Tuning a two-helix minibinder against a MarR family regulator

The chemical problem at this site is gripping a mostly helical surface where small nonpolar side chains and prolines sit among glutamates and lysines. A binder has to cover the greasy parts while finding acceptable neighbors for both kinds of charge. The target is a MarR family winged helix-turn-helix transcriptional regulator from Paraglaciecola sp., and the binder has 72 residues. Every structure and binding outcome here is a computed prediction, with no measurement behind it.

Target sequence: MDTPFINSPLYNKYIVNPVEHVHIHMLYSAKHLESGMTDIYKRLETCACFRMRAASRKLTRDYDEVLKPAGIKITQFTVLAIISGTKPHSISSMASSLSMERTSLVRTLSLLEKKELIKLGIEGYRREREISLTPKGEAIFLEAVPLWEKAQSNFEEQLGAGVWQTLWKHIAKLARGKSGLVKV

Starting binder: GEAKRRELRRILKILRRGLRRARRQYRELRRKLRKVPSGSERAASLRRKLRRVRKYIRVIRRPIRRVEESLS

Computed backbone of the complex, before any changes:
Amino acid sequence: MDTPFINSPLYNKYIVNPVEHVHIHMLYSAKHLESGMTDIYKRLETCACFRMRAASRKLTRDYDEVLKPAGIKITQFTVLAIISGTKPHSISSMASSLSMERTSLVRTLSLLEKKELIKLGIEGYRREREISLTPKGEAIFLEAVPLWEKAQSNFEEQLGAGVWQTLWKHIAKLARGKSGLVKV
Amino acid sequence: GEAKRRELRRILKILRRGLRRARRQYRELRRKLRKVPSGSERAASLRRKLRRVRKYIRVIRRPIRRVEESLS
């Protein structure tokens, strides 16, 4: 009966579902570990990557649910908004603006074009690609705006008065920064 | 032709749904604003939301008019 929880079948079960079980693991496993390992697991609880990914997944589900009546997901809404607001002429510049991987953006644009919500220009004078909303795409985007406002209002209320207004600037700084390679 | 007019009617229906939702939100925000102290942070927040909804209503009416004119 001296098997540490970290080596038990329960550990494998809970680690396979990391979002819900990391907190349980940190609390439960701390009782069975040396004090030095307890400090490591407490430190891991504050992993920025883990916490931001968990928050992002929850927000995505919440916004997608509210946007259902317009028939688009939050990622599609964001792409339509950028096309509407900036009239982009290259996929690469658009991907940079959205902090998206290019392949993910191409897949989203292809889906939106198949739905006839956007128009992708081809054969241009300088091989530039005009990217614009169709009349149907504009209509769907505009219909979704008040739905998005409701989702945003719900989020701001859940977070508490004024909290998002302070926090979003810090989050935006992280998204704009380029990933630097640490030279070895 | 008739296919074009059917597409325009679908677009108009979508836009009108958006307008109806925004008008409901406007009324709801006005009702909430009446129930809070006029100098409060809550009142200021509600006024900012009302300004956004009013602007949206102005914006969405333009494509609605364009489609209505095309169908007339």
């Amino acid at each position: 009966m001296d098997t540490p929880f970290i080596n038990s079948p329960l550990y494998n079960k809970y680690i396979v579902n990391p979002v819900e079980h990391v907190h349980i693991h940190m609390l439960y496993s701390a009782k069975h570990l040396e004090s030095g390992m307890t400090d490591i697991y407490k430190r891991l609880e504050t992993c920025a990557c883990f916490r931001m990914r968990a928050a992002s997944r929850k927000l995505t589900r919440d916004y997608d649910e509210v946007l259902k009546p317009a028939g688009i997901k939050i990622t599609q809404f964001t792409v339509l908004a950028i096309i509407s607001g900036t009239k982009p002429h290259s996929i690469s510049s658009m991907a940079s603006s959205l902090s998206m991987e290019r392949t993910s953006l191409v897949r989203t644009l292809s889906l939106l074009e198949k739905k006839e919500l956007i128009k992708l220009g081809i054969e241009g004078y300088r091989r530039e690609r005009e990217i614009s909303l169709t009349p149907k795409g504009e209509a769907i985007f505009l219909e979704a705006v008040p739905l998005w406002e409701k989702a945003q209002s719900n989020f701001e209320e859940q977070l508490g008065a004024g909290v998002w207004q302070t926090l979003w600037k810090h989050i935006a700084k992280l998204a704009r920064g380029k990933s630097g390679l640490v030279k070895v | 032709g008739e296919a074009k007019r059917r597409e325009l009617r679908r677009i108009l229906k979508i836009l009108r749904r958006g307008l109806r939702r925004a008008r409901r939100q406007y009324r709801e925000l006005r009702r909430k604003l009446r129930k809070v102290p006029s100098g409060s942070e809550r009142a200021a927040s509600l006024r900012r939301k009302l300004r956004r909804v009013r602007k949206y209503i102005r914006v969405i009416r333009r494509p609605i008019r364009r489609v209505e004119e095309s169908l007339s």

In the starting model, the binder's first helix runs along the target from Pro135 to Leu147, while its second helix adds contacts around the target's Leu142 to Pro146, Glu149 and Ser153. Mutations are always in the binder, each made on the running best, and residues numbered above 72 always belong to the target.

Trial 1. Per the model, Arg21Lys moves binding sharply downward. Arg21, on the first helix, forms a salt bridge with the target's Glu143 and rests against Pro146 and Leu147. Lysine keeps the packing and the positive charge but loses the bridge, and the binder's Lys49 also loses its hydrogen bond to Ser153. Those losses may contribute, though they don't establish that this position needs a salt bridge.

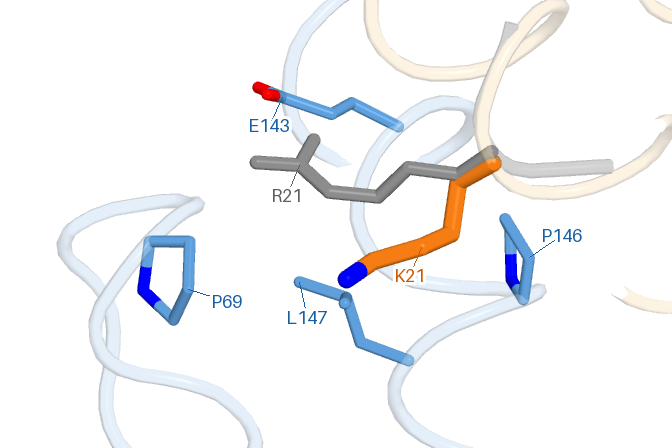
Arg21Lys beside the target's Pro69, Glu143, Pro146 and Leu147, with the old side chain gray, the new one orange and target residues blue. Dashes in these pictures mark polar contacts in a single prediction; a bond that most other predictions lack is treated as absent in the text.

Trial 2. Glu7His+Leu15Phe is predicted to underperform the running best by a wide margin. Both positions are on the first helix, where Glu7 only grazes the target's Lys136 and Leu15 sits against Ala139 and Leu142. The mutant has no reliable docked arrangement. A rigid aromatic ring could crowd the leucine's patch, but with an acid removed at the same time, neither mutation can be singled out.

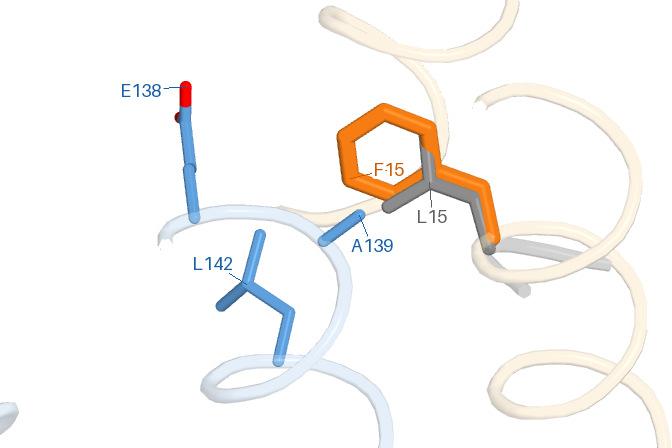
Leu15Phe with the target's Glu138, Ala139 and Leu142.

Trial 3. Honestly, the Gln25Asp+Val59Tyr mutant looks like a step backward in the prediction. On the first helix, Gln25 touches the target's Pro146 and hydrogen-bonds to its backbone; aspartate trades that for a salt bridge with Lys150. On the second, Val59 has no consistent contact, while tyrosine reaches Leu142. The binder's Lys49 switches from Ser153 to Glu157, and Arg52 picks up Ser153, but Arg17 and Arg21 lose packing against Glu143 and Leu147, respectively. The new contacts apparently don't pay for the old ones.

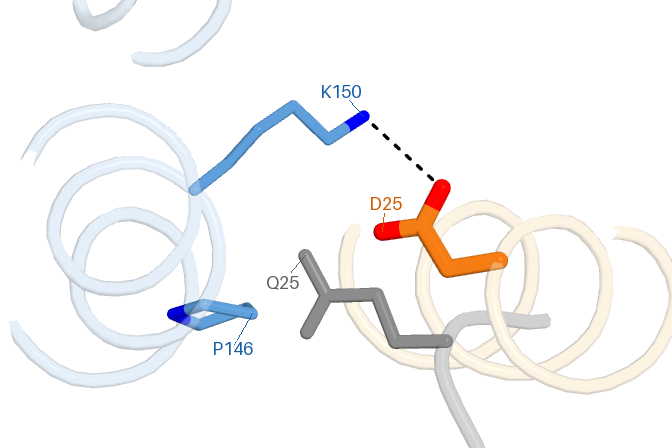
Gln25Asp with the target's Pro146 and Lys150.

Trial 4. With Ile11Val, modelled binding moves down. Ile11, early in the first helix, lies against the target's Pro135 and Lys136. Valine keeps both contacts, and the binder's Lys49 gains a salt bridge with Glu157, so the contacts alone don't explain the drop. Being one carbon shorter, valine may fill the spot less well.

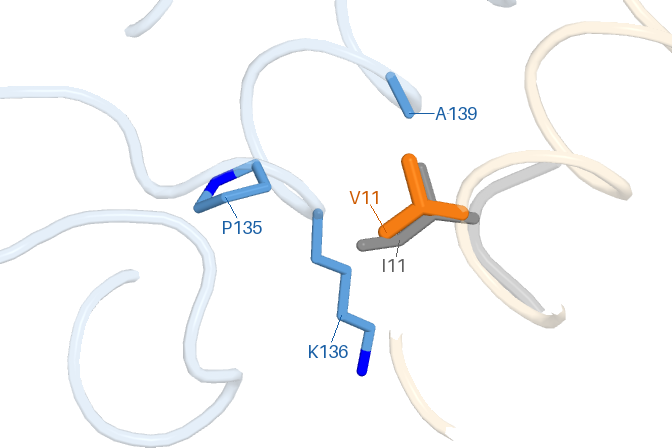
Ile11Val with the target's Pro135, Lys136 and Ala139.

Trial 5. Ile11Tyr leaves the design far behind the running best in predicted binding. Where isoleucine fits against the target's Pro135 and Lys136, tyrosine brings a large ring and a hydroxyl, and the model no longer places the binder with any certainty. Since valine also costs something, the likely requirement is a particular size and shape.

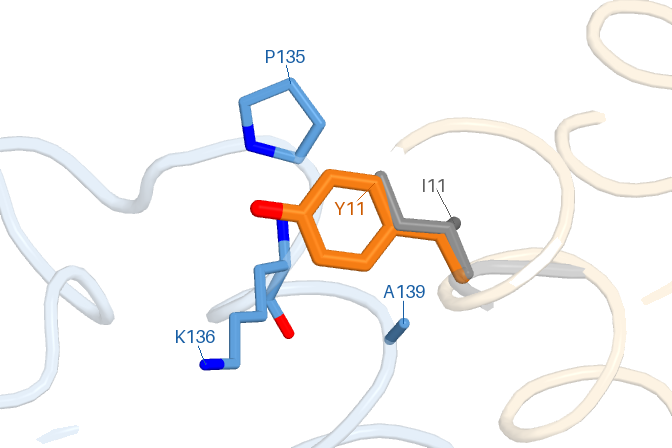
Ile11Tyr laid onto the earlier design's pose, with the target's Pro135, Lys136 and Ala139.

Trial 6. The Arg17Phe mutant looks like a big step backward in the model. Arg17, on the first helix, lies along the target's Glu143 and forms a salt bridge with it. Phenylalanine offers that carboxylate neither a charge nor a hydrogen-bond donor, which plausibly explains why no dependable binding mode emerges.

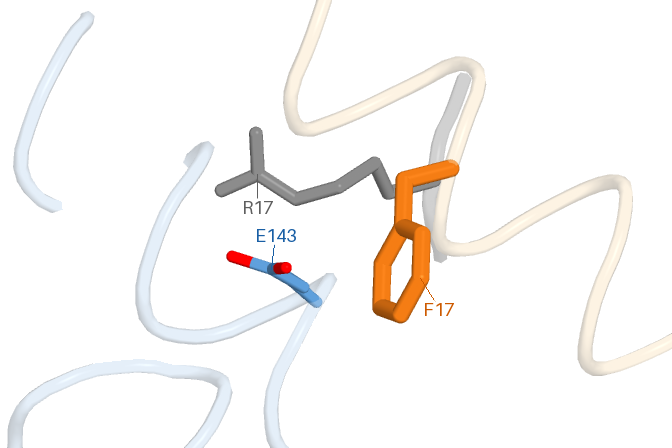
Arg17Phe laid onto the earlier design's pose, with the target's Glu143.

Trial 7. Computed binding after Glu7Lys falls steeply. Glu7 makes only glancing contact with the target's Lys136, yet reversing its charge leaves the binder without a convincing placement. Repulsion from Lys136 is one possibility; another is that this very basic helix benefits from the acid. Both failed variants here remove the negative charge, although the histidine came with a second mutation.

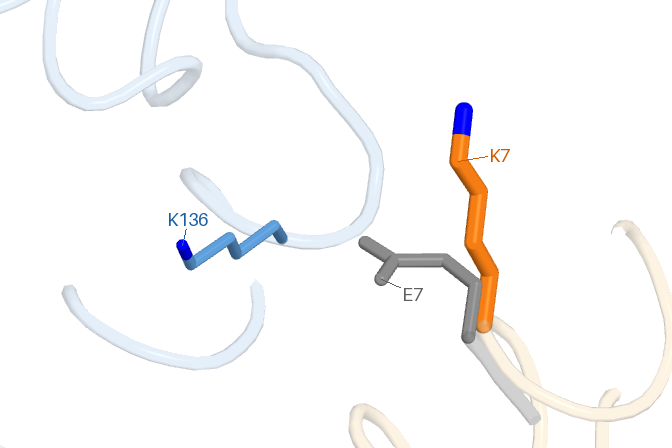
Glu7Lys with the target's Lys136.

Trial 8. Arg17His stands well below the running best in the prediction. Histidine hydrogen-bonds to the target's Glu143, but arginine's salt bridge and packing are gone. It is shorter and mostly neutral at physiological pH. Together with the phenylalanine result, this suggests that Glu143 is best served by a long, positively charged partner at position 17.

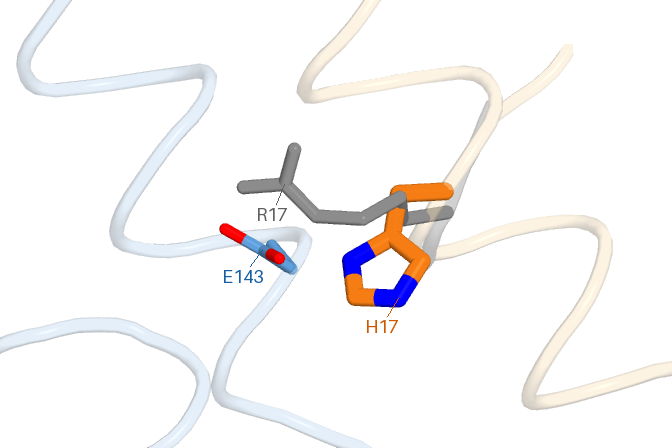
Arg17His with the target's Glu143.

Trial 9. Ile11Gly looks like a major setback for predicted binding. Glycine removes the side chain that covers the target's Pro135 and Lys136, and the model cannot settle on a complex. Glycine also tends to loosen helices, so packing and folding could both suffer. Isoleucine now beats two smaller replacements and a larger one.

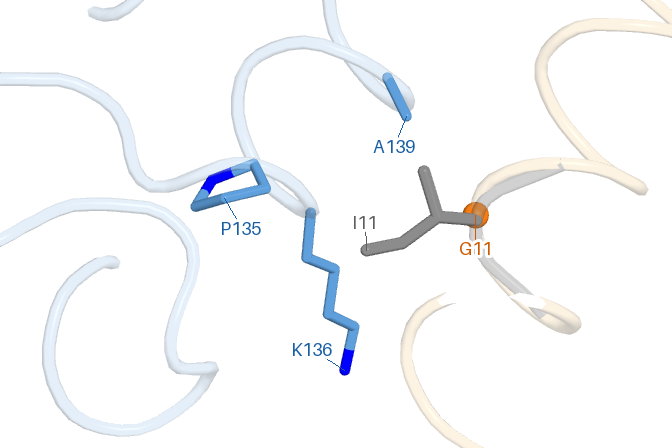
Ile11Gly laid onto the earlier design's pose, with the target's Pro135, Lys136 and Ala139.

Trial 10. Gln25Glu shifts modelled binding downward. Glutamate has nearly glutamine's shape but cannot donate a hydrogen bond to the backbone carbonyl of the target's Pro146, and it holds no lasting target contact. The binder's Lys49 again gains a bridge to Glu157 without rescuing the design. Both acids tried at position 25 lose the backbone bond, pointing to a need for a donor.

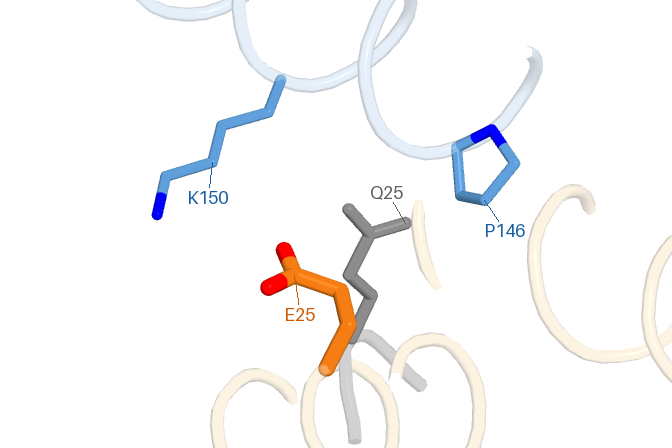
Gln25Glu with the target's Pro146 and Lys150.

Trial 11. Leu29Trp is predicted to outperform the running best, and it is carried forward. Leu29, farther along the first helix, makes no regular contact, whereas tryptophan just brushes the target's Glu149 and Ser153. Meanwhile, the binder's Glu41 settles against Ala161 and Gly162, Lys49 packs against Ser153, and Gln25 slips off Pro146. With so light a direct contact, the gain may come from the large ring adjusting how both helices sit.

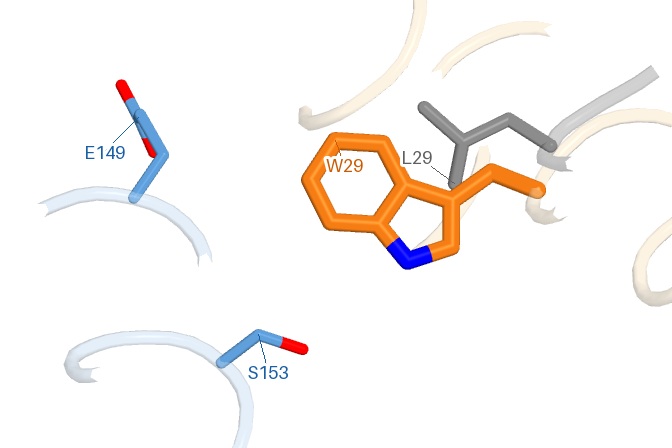
Leu29Trp with the target's Glu149 and Ser153.

Trial 12. Honestly, Glu41Leu looks like a wash in the model, so Glu41 stays. At the start of the second helix, the glutamate rests on the target's loop residues Ala161 and Gly162, while leucine only skims Ala161. Losing the charge and most of that contact changes little, which suggests a peripheral role.

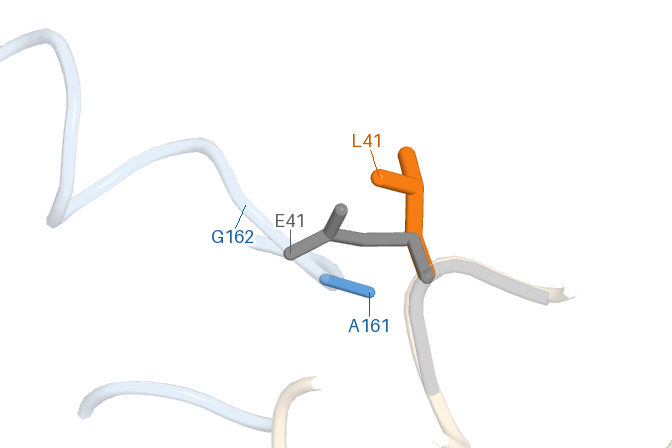
Glu41Leu with the target's Ala161 and Gly162.

Trial 13. Per the model, Gln25Asn moves binding upward, and it joins Trp29 in the running best. By now Gln25 has only a faint contact with the target's Lys150. Asparagine, one carbon shorter, restores the hydrogen bond to the Pro146 backbone. The binder's Glu28 also gains a salt bridge with Lys150, and Trp29 now packs properly against Glu149 and Ser153. The shorter amide seems to supply the donor that the acids lack, at a reach that suits the tryptophan-bearing design.

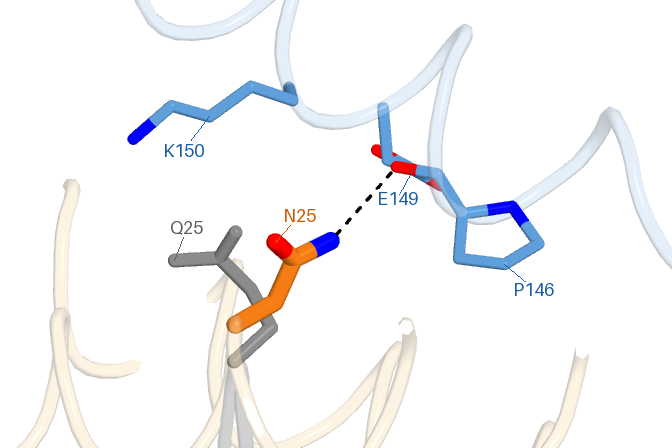
Gln25Asn with the target's Pro146, Glu149 and Lys150.

Trial 14. Lys32Met roughly matches the running best in predicted binding and is not kept. Lys32, late in the first helix, forms a salt bridge with the target's Glu157, which methionine hardly reaches. The bridge may be worth little because the lysine also lies near the target's positive Lys150, so removing its charge gives up an attraction and a repulsion together.

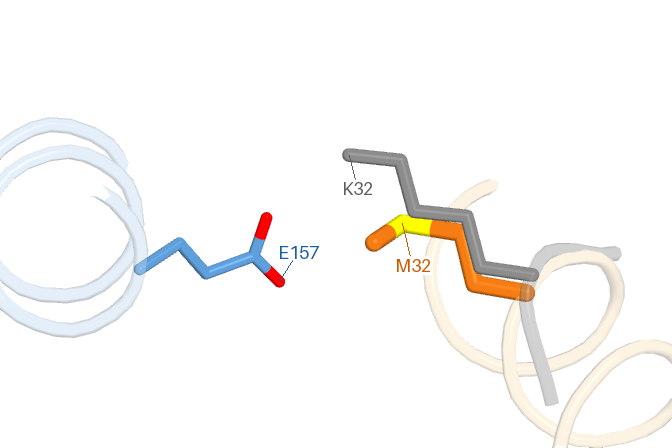
Lys32Met with the target's Glu157.

Trial 15. The Arg10Glu+Arg21Thr mutant looks like an improvement in the prediction, and both mutations are kept. Arg10, on the first helix, has no stable partner, while glutamate packs against the target's Lys136 and forms a salt bridge with it. Threonine keeps Arg21's packing on Pro146 and Leu147 but gives up the bridge to Glu143. The new charge pair is a tempting explanation, but neither mutation is tested alone. That bridge from position 21 is evidently dispensable here, so its loss may not be the whole story for Arg21Lys.

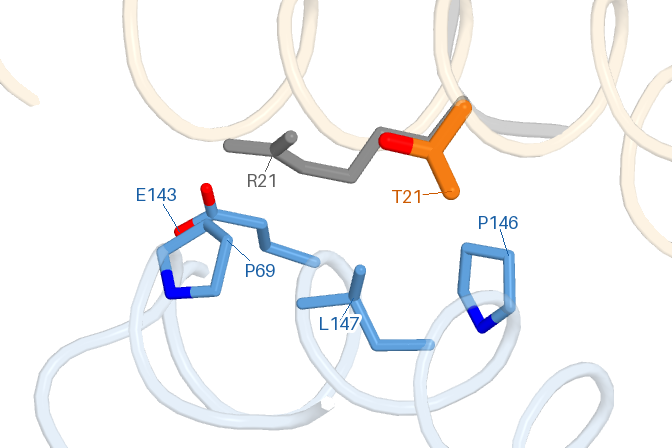
Arg21Thr with the target's Pro69, Glu143, Pro146 and Leu147.

Trial 16. After Ala22Val+Glu28Lys, computed binding moves down, and neither mutation is kept. Both lie on the first helix, where valine touches the target's Pro146 just as alanine does. Lysine at 28 loses the salt bridge with Lys150 and only grazes Asn154, although the unfavorable approach of the binder's Lys32 to Lys150 also disappears. The broken bridge is a reasonable suspect, but valine's extra bulk and weaker helix preference can't be excluded.

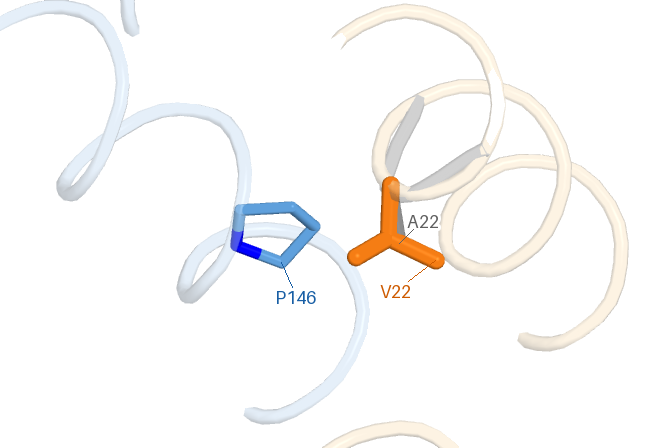
Ala22Val with the target's Pro146.

The overall best is the design from trial 15, carrying Arg10Glu+Arg21Thr+Gln25Asn+Leu29Trp. It is predicted to bind far better than the start, and its interface is modelled with confidence.

Final binder: GEAKRRELREILKILRRGLRTARRNYREWRRKLRKVPSGSERAASLRRKLRRVRKYIRVIRRPIRRVEESLS

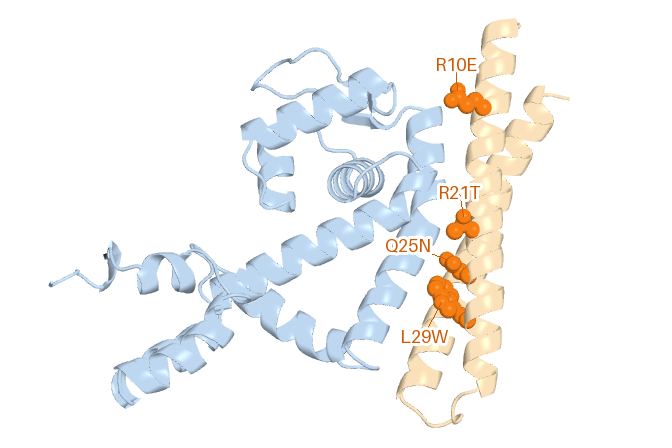
The whole final complex, with the target pale blue, the binder pale orange and side chains that differ from the start as orange spheres.

For this target, the predictions favor a first helix with well-fitted aliphatic side chains: Ile11 on the target's Pro135, Ile14 on Ala139, Ile140 and Glu143, and Leu15 on Ala139 and Leu142. Around Pro146, the best model uses compact Thr21 and Ala22, with Asn25 donating a hydrogen bond to the backbone and the large Trp29 covering Glu149 and Ser153. Charges are matched locally: the binder's Arg17 with Glu143, Glu10 with Lys136, and Glu28 with Lys150. The second helix adds Tyr56 at Val145, Pro146 and the Leu142 backbone, plus Arg42, Lys49 and Arg52 paired with Glu157, Glu156 and Glu149, respectively, though none of these four is tested by mutation.

The predictions argue against shrinking or enlarging the binder's Ile11, replacing Arg17 with a ring, putting lysine at 7 or 21, or placing an acid at 25. Phenylalanine at 15 and lysine at 28 are suspect, but appear only in double mutants. Positions 32 and 41 each tolerate a nonpolar swap with little predicted change.